Client: The target is a DUF1828 domain-containing protein, and the site mixes exposed hydrophobic side chains with charged and polar loops. How can an antibody Fv cover the former while satisfying the latter?

The target sequence is: MKTLNGKHGKLEKRRIWDVNKDMAKEIRFFASVLSCYTENDVLTIGIGNDPILPDRYLIISRFDDGEIDDSIGIQTYISEIEVANAIENIVLKKNSFTIDIKKKKENEVCARKIIINFDNIDTNLLVKYINEIFLNSSVKVIINI

The starting Fv is: VH: QVQLQESGPGLVKPSETLSLTCTVSGFSVTDYFLHWVRQAPGKGLEWLGVIFEDGNPFYNTPFTSRLTISVDTSKNQFSLKLSSVTAADTAVYYCARGLGGILDHWGQGTLVTVSS VL: EIVLTQSPDFQSVTPKEKVTITCRASQSIFRSLHWYQQKPDQSPKLLIKHANELESGIPSRFSGSGSGTDFTLTINSLEAEDAATYYCQQHYDLPWTFGQGTKLEIK

A model of the two together, with the target as the first chain:
């Protein structure tokens, strides 16, 4: 069982991408729950549609290891596997959080762009964790709130 | 102060396109979700669709082939077009501002009648 | 698609009574449930967001509760001006949907 308040899981099995999917596609979902926490020196942002059993979610994490960009992982409900060094850009707006995925990582993430829409989250907490996770990384961060 | 106002023809012939514009003030159409909702006489509220902050729309399932929602950022307006209308499309049409999926401000509504 | 079922469809009420309206979701929607009031010949007005958060400017006699599938709107000590139709609405997953409405009339 995955939760946004818990440790994100790594799955050994990769879920099969929908047979009708178009390559390099957008993922869009609505989120009502934000969980940002630090556990065992791992910074985690979890965004999803349920605090206990999300079927739409994004997890971004950073741990203190090696190269900074390789220490930043992203997982969604589509691939269910953490992919390192996959984020090119992020943009936070009043009601959306957009993540652009590096072209060379699109097959592992199963997306080029992830758009999360929301209306009831702790935006100040999210900004704090974005700034900490991406500190000194190559990821372009734009915050327009 | 936030205001939304619907405008457009109140009478539309069957098989033609219903076209409405929502003019807004007190906020920018690029900063919020923008919704259309309708209410047939004596009936409940029916969510038609939304256009997100990035200009992409989502339409409720019954309307995916007939509905277009668009934004004119230079005029601070958004619009609805519903093609191939029938008498079943007679309703009061509301535009609304979304704080995400929450409709926090509504226009006063405009009745559109579909009749020969 | 998530169906919201309100109960009752209609209720005739006396001023100063406590009134309870329910909304049941066809699946868990956490607290992504909102309440709107529509007085005769008026636009809907947001009353309560996220199940229990009273919108600014709404009288404190209104309250909301619930999480998951079962939600309640309560009017404590009904006033004559509260005669209206009340709608619940979910934004948990697209398409967003409204309940069928509950009409309150004053006896």
């Amino acid at each position: 069982m995955k939760t946004l308040n818990g440790k994100h899981g790594k799955l050994e099995k990769r879920r099969i991408w929908d047979v009708n999917k178009d390559m390099a596609k957008e993922i869009r979902f609505f989120a009502s729950v934000l969980s940002c926490y630090t556990e065992n020196d791992v910074l985690t942002i979890g965004i999803g549609n349920d605090p206990i059993l999300p079927d739409r979610y994004l997890i971004i994490s950073r741990f203190d290891d090696g190269e900074i960009d390789d220490s930043i992982g992203i997982q969604t409900y589509i691939s269910e596997i953490e992919v390192a060094n996959a984020i090119e850009n992020i943009v936070l707006k009043k009601n959306s959080f957009t993540i652009d995925i590096k072209k060379k990582k699109e097959n592992e993430v199963c997306a080029r762009k992830i758009i999360i829409n929301f209306d009831n989250i702790d935006t100040n907490l999210l900004v704090k964790y974005i700034n900490e996770i991406f500190l000194n990384s190559s990821v372009k961060v734009i915050i327009n709130i | 102060q936030v205001q939304l106002q619907e405008s457009g023809p109140g009478l539309v012939k069957p098989s033609e396109t219903l076209s409405l514009t929502c003019t807004v003030s007190g906020f920018s159409v690029t900063d919020y979700f923008l919704h259309w909702v309708r209410q047939a006489p004596g009936k409940g509220l029916e969510w038609l669709g939304v256009i997100f902050e990035d200009g992409n729309p989502f339409y409720n399932t019954p309307f995916t082939s007939r509905l277009t929602i668009s934004v004119d950022t230079s005029k601070n307006q958004f619009s609805l077009k519903l093609s191939s209308v029938t008498a079943a499309d007679t309703a009061v049409y509301y535009c609304a501002r979304g704080l995400g999926g929450i409709l926090d401000h509504w226009g006063q509504g405009t009745l559109v009648t579909v009749s020969s | 698609e998530i169906v919201l079922t309100q109960s009752p469809d209609f209720q005739s009420v006396t001023p100063k009574e406590k009134v309870t309206i329910t909304c049941r979701a066809s699946q868990s929607i956490f607290r992504s449930l909102h309440w709107y009031q529509q007085k005769p010949d008026q636009s809907p007005k947001l009353l309560i967001k996220h199940a229990n958060e009273l919108e600014s400017g709404i009288p404190s006699r209104f309250s909301g509760s619930g999480s998951g599938t079962d939600f309640t709107l309560t009017i404590n000590s009904l006033e004559a001006e509260d005669a209206a139709t009340y709608y619940c609405q979910q934004h948990y997953d697209l398409p967003w949907t409204f309940g069928q409405g509950t009409k309150l009339e004053i006896k």

Consultant: It must replace the hydrogen bonds to water that polar groups lose on burial. Every structure and effect here comes from computational prediction, not measurement. H: and L: mark the binder's heavy and light chains, each numbered sequentially; target residues have no prefix.

Client: True or false: H:L99P+L:I29V+L:F30G strengthens binding. L:F30 rests against V33 and P51, H:L99 grazes N95 and D119, and L:I29 has no steady contact.

Consultant: False; predicted binding gets weaker. No reliable pose emerges. Removing the ring or constraining CDR-H3 with proline could be responsible.

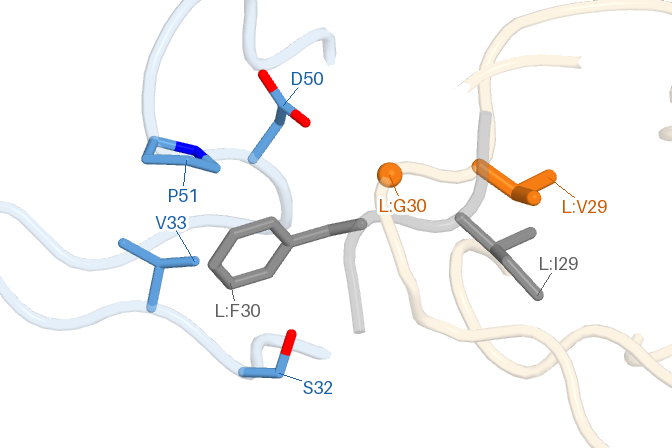
L:F30G and L:I29V near V33 and P51, with old side chains gray, new ones orange and target residues blue. Throughout, dashed lines are the polar contacts of just the one model drawn; only those that persist from model to model count as bonds in the text.

Client: Is H:Y32I+H:L99N+H:G100R an improvement? The original residues only brush K94, N95 and D119.

Consultant: No, a predicted regression. The variant cannot be placed confidently, so contacts offer no explanation.

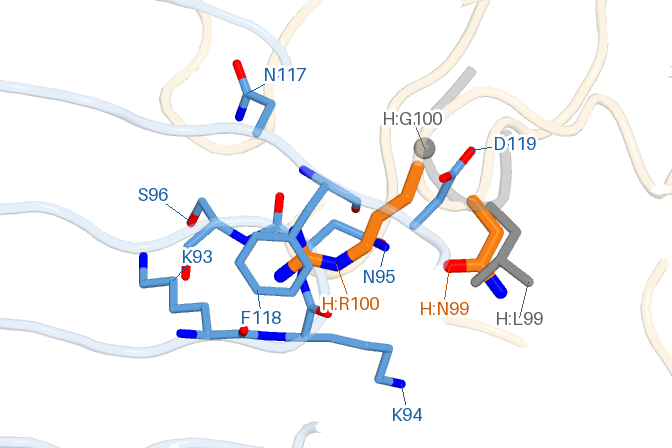
H:G100R and H:L99N laid onto the parent pose near N95, F118 and D119.

Client: L:W96 lies against the target's F30. Does the Fv bind better with L:W96F?

Consultant: Yes, better in the prediction, and this becomes the parent sequence. Phenylalanine keeps the F30 contact, and its smaller ring may fit more comfortably.

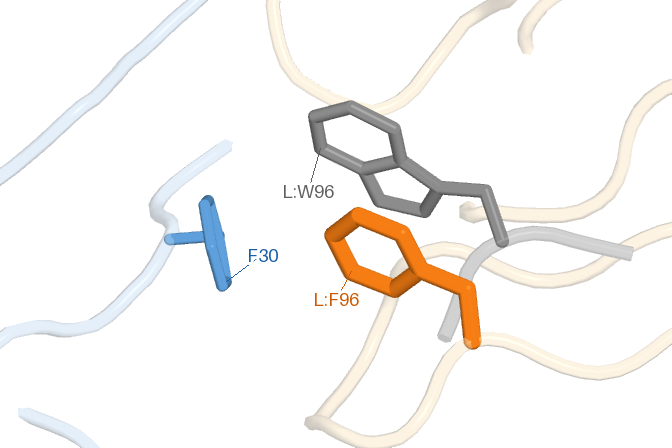
L:W96F beside target F30.

Client: Evaluate H:L99A+L:H91F. H:L99 skims N95 and D119, while L:H91 hydrogen-bonds to D119.

Consultant: Predicted affinity increases greatly, and both substitutions are kept. L:F91 packs against F30, H:A99 makes only glancing contact, and H:G100 gains a backbone-to-backbone hydrogen bond with F118. A salt bridge forms between H:D31 and K94, while that between H:D54 and R28 disappears. Better hydrophobic cover and a closer CDR-H3 may both help, but neither substitution is isolated.

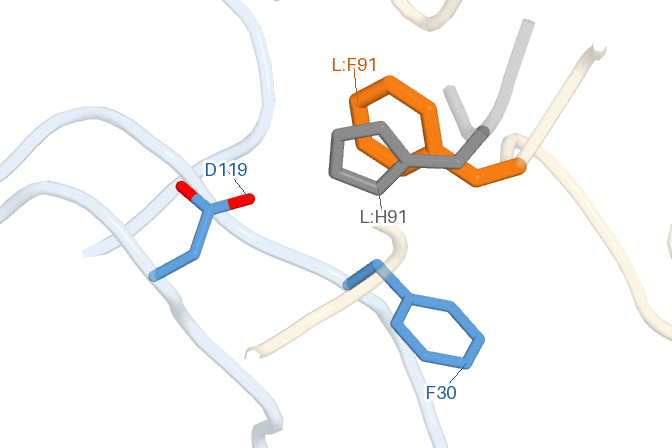
L:H91F with target F30 and D119.

Client: True or false: H:F33A+H:F52D+L:H50L strengthens binding. H:F33 contacts N95 and N117, H:F52 lies against R28, and L:H50 touches S32 and hydrogen-bonds to D119.

Consultant: False; modelled binding gets much weaker. The pose is uncertain, plausibly because ring packing and a polar anchor are removed together.

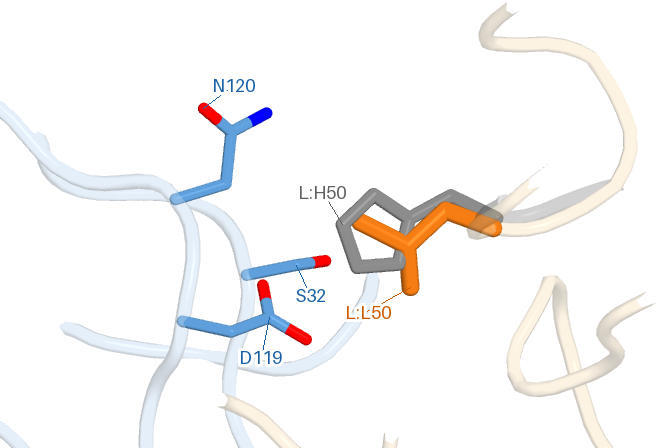
L:H50L laid onto the parent pose near S32, D119 and N120.

Client: Is H:F52D alone an improvement, replacing the ring beside R28 with an acid?

Consultant: No, a large computed regression. H:D52 does form a salt bridge with R28, while H:F33 loses N95. The charge pair apparently cannot replace a flat, nonpolar face against arginine.

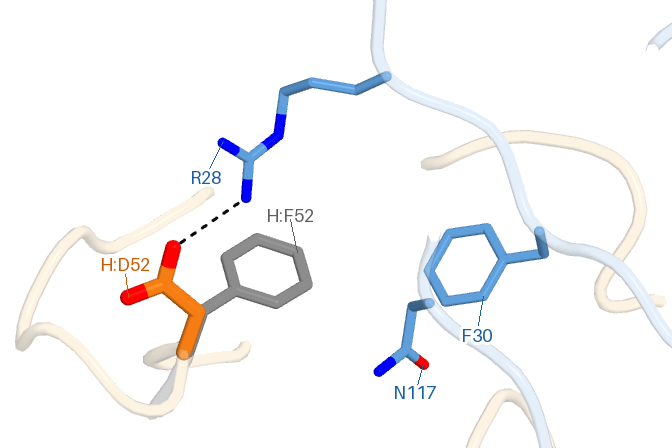
H:F52D with target R28, F30 and N117.

Client: Is binding better with H:F52E+H:A99R+L:D93E? Besides the H:F52 contact with R28, H:A99 grazes N95, F118 and D119, and L:D93 grazes R56.

Consultant: No, it is predicted to be far worse. There is no dependable pose. Losing the ring probably hurts again, and arginine may crowd CDR-H3.

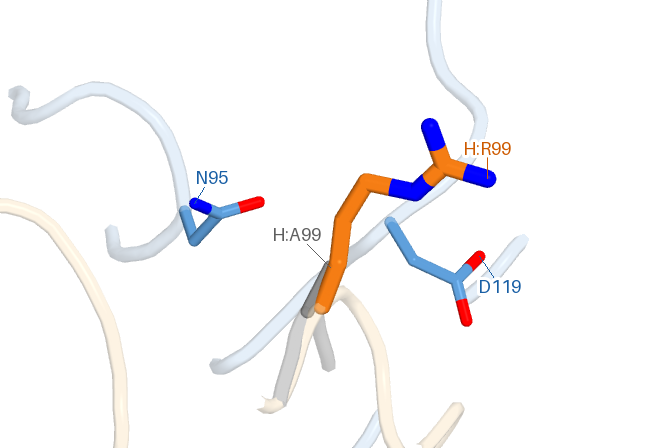
H:A99R laid onto the parent pose near N95 and D119.

Client: How does H:E53Q affect affinity? The glutamate lies against K93 and hydrogen-bonds to S96.

Consultant: Expected affinity decreases sharply. Glutamine keeps the S96 bond but loses K93, and a restored bridge from H:D54 to R28 does not compensate. Negative charge likely matters near K93 and K94.

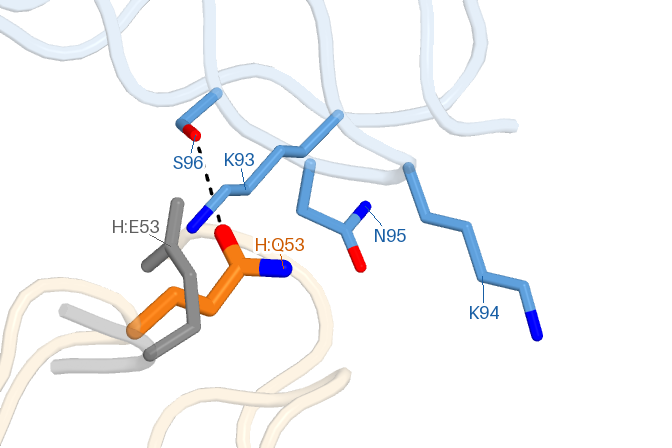
H:E53Q with target K93, K94 and S96.

Client: H:I102 sits against D119. True or false: H:I102N strengthens binding.

Consultant: True, predicted binding improves, and the substitution joins the parent sequence. Asparagine hydrogen-bonds to D119, which probably suits a carboxylate better than hydrocarbon does. Elsewhere, H:D54 regains its R28 bridge and H:D31 loses its K94 bridge.

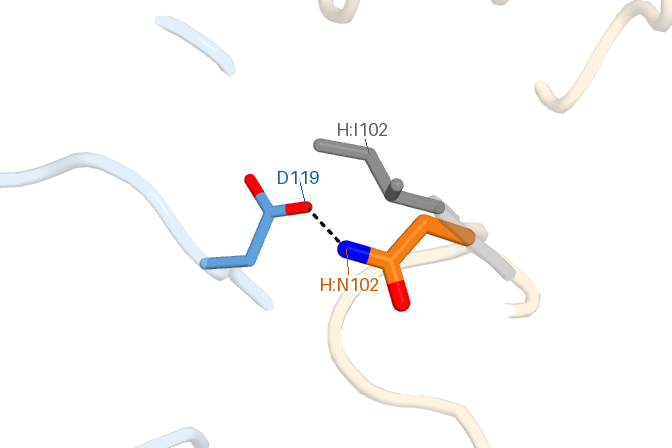
H:I102N beside target D119.

Client: Does L:Y92N represent an improvement? The tyrosine both packs against and hydrogen-bonds to D55 and R56.

Consultant: No, a modelled regression. Asparagine bonds to N49 instead, and seems too short to replace the tyrosine's contacts.

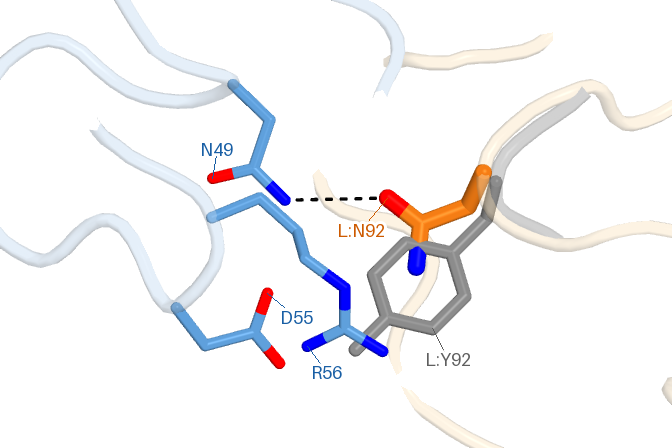
L:Y92N with target N49, D55 and R56.

Client: Does the Fv bind better with H:F52Y, adding a hydroxyl to the ring against R28?

Consultant: No, the prediction is much worse. Tyrosine still contacts R28, and the shifts elsewhere do not explain so large a loss. Perhaps the hydroxyl is costly to accommodate.

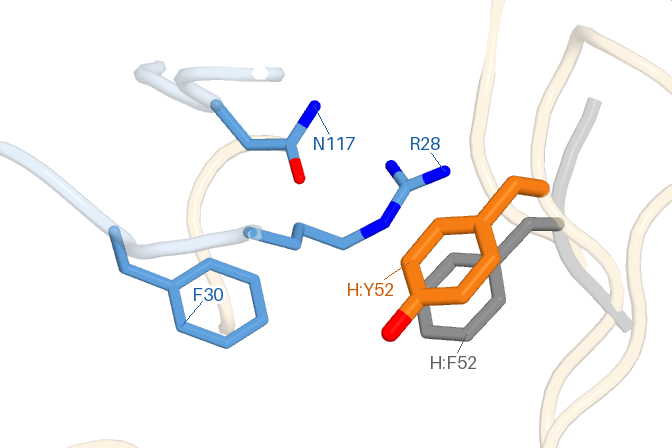
H:F52Y with target R28, F30 and N117.

Client: Evaluate L:F96W, which restores the original residue against F30.

Consultant: Computed affinity decreases. Tryptophan still reaches F30, so the preference for phenylalanine, now seen in both directions, probably reflects shape.

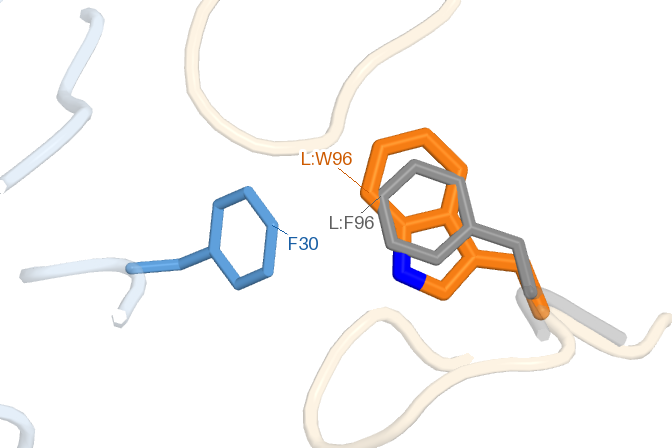
L:F96W beside target F30.

Client: True or false: H:F52D+H:A99T+L:F30Q strengthens binding. In the parent sequence, H:F52 contacts R28, H:A99 contacts N95, and L:F30 lies against N49, D50 and D55.

Consultant: False; predicted binding gets far weaker. H:D52 bridges to R28 while H:D54 loses it, H:T99 retains N95, and L:Q30 hydrogen-bonds to D55 and the L53 backbone. H:F52D is the likeliest cause, given its earlier effect alone.

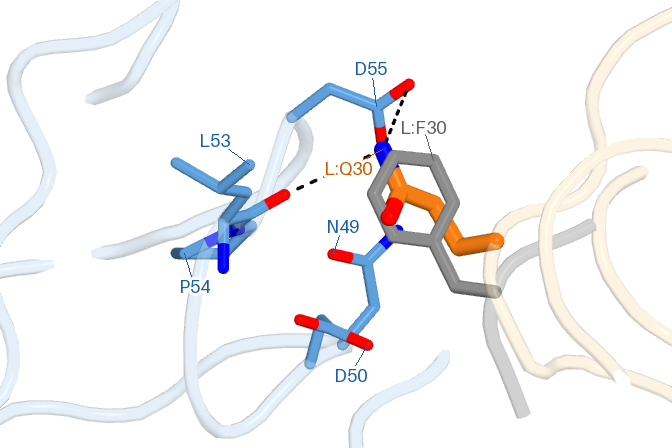
L:F30Q with target N49, D50, L53 and D55.

Client: Is H:F33P+L:F30K+L:E53Q an improvement? H:F33 touches N117, L:F30 covers N49, D50 and D55, and L:E53 hydrogen-bonds to N120.

Consultant: Yes, a predicted improvement, and all three carry forward. L:K30 lies along D50 and D55 and hydrogen-bonds to the L53 backbone. H:P33 has no stable contact and L:Q53 hardly reaches N120, but H:F52 gains F30 and N117, and H:D31 regains K94. Lysine plausibly suits the acidic loop, though the credit cannot be divided.

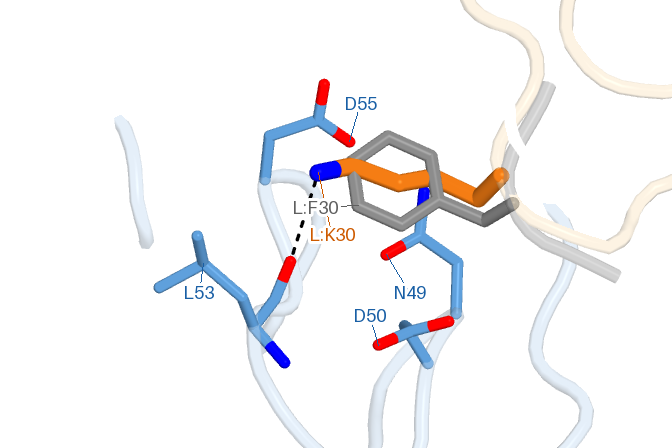
L:F30K with target D50, L53 and D55.

Client: Is binding better with L:K30R+L:D93E? L:K30 has those loop contacts, and L:D93 now forms a salt bridge with R56.

Consultant: No, modelled binding is about the same, so the parent sequence stays. Arginine keeps the lysine's contacts and adds a D55 salt bridge, while L:E93 loses R56. Gain and loss may cancel.

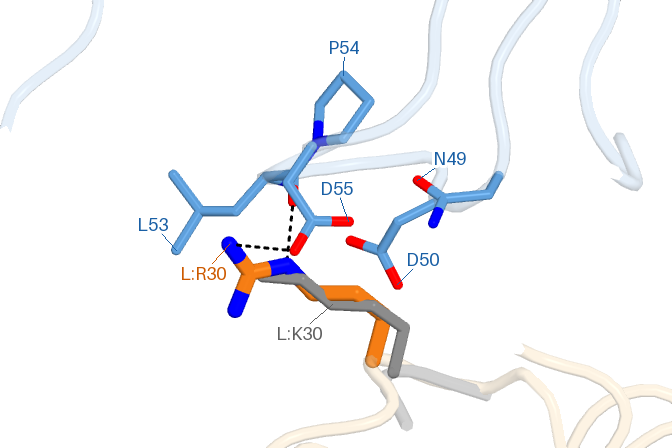
L:K30R with target D50, L53 and D55.

Client: Evaluate H:G100R+L:D93S. The glycine's backbone bonds to that of F118, and the aspartate pairs with R56.

Consultant: Predicted affinity decreases greatly. No trustworthy pose results. Arginine may obstruct the close backbone approach, and serine cannot preserve the salt bridge.

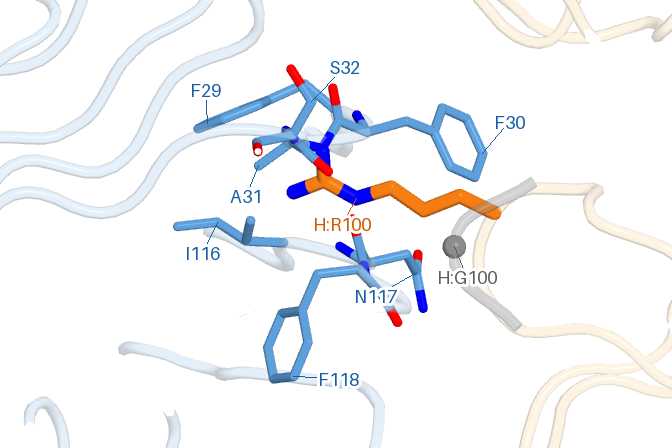
H:G100R laid onto the parent pose near target F30, N117 and F118.

Client: Which design is best overall?

Consultant: The one carrying H:F33P+H:L99A+H:I102N+L:F30K+L:E53Q+L:H91F+L:W96F. It is predicted to bind far better than the start, with a confidently modelled interface.

Its sequence is: VH: QVQLQESGPGLVKPSETLSLTCTVSGFSVTDYPLHWVRQAPGKGLEWLGVIFEDGNPFYNTPFTSRLTISVDTSKNQFSLKLSSVTAADTAVYYCARGAGGNLDHWGQGTLVTVSS VL: EIVLTQSPDFQSVTPKEKVTITCRASQSIKRSLHWYQQKPDQSPKLLIKHANQLESGIPSRFSGSGSGTDFTLTINSLEAEDAATYYCQQFYDLPFTFGQGTKLEIK

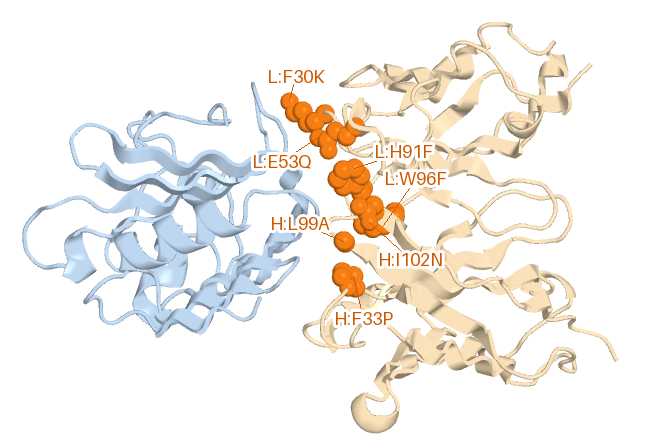
The final complex, with the target pale blue, the binder pale orange and side chains that differ from the start as orange spheres.

Client: What does this target want from a binder?

Consultant: The predictions favor phenylalanines at H:52, L:91 and L:96, gathered around the target's F30. Around them they favor matched polar groups: an acid at H:53 near S96 and the lysines, asparagine at H:102 for D119, and tyrosine at L:92 for D55 and R56. Less certainly, because the evidence comes from combined substitutions, they favor small residues at H:99 and H:100, letting the backbone reach F118, histidine at L:50 for D119, and a positive side chain at L:30 beside D50 and D55.

They disfavor an acid or tyrosine at H:52, glutamine at H:53, tryptophan at L:96, asparagine at L:92, and probably arginine at H:99 or H:100. A new salt bridge or hydrogen bond need not improve predicted binding when it costs a well-placed ring.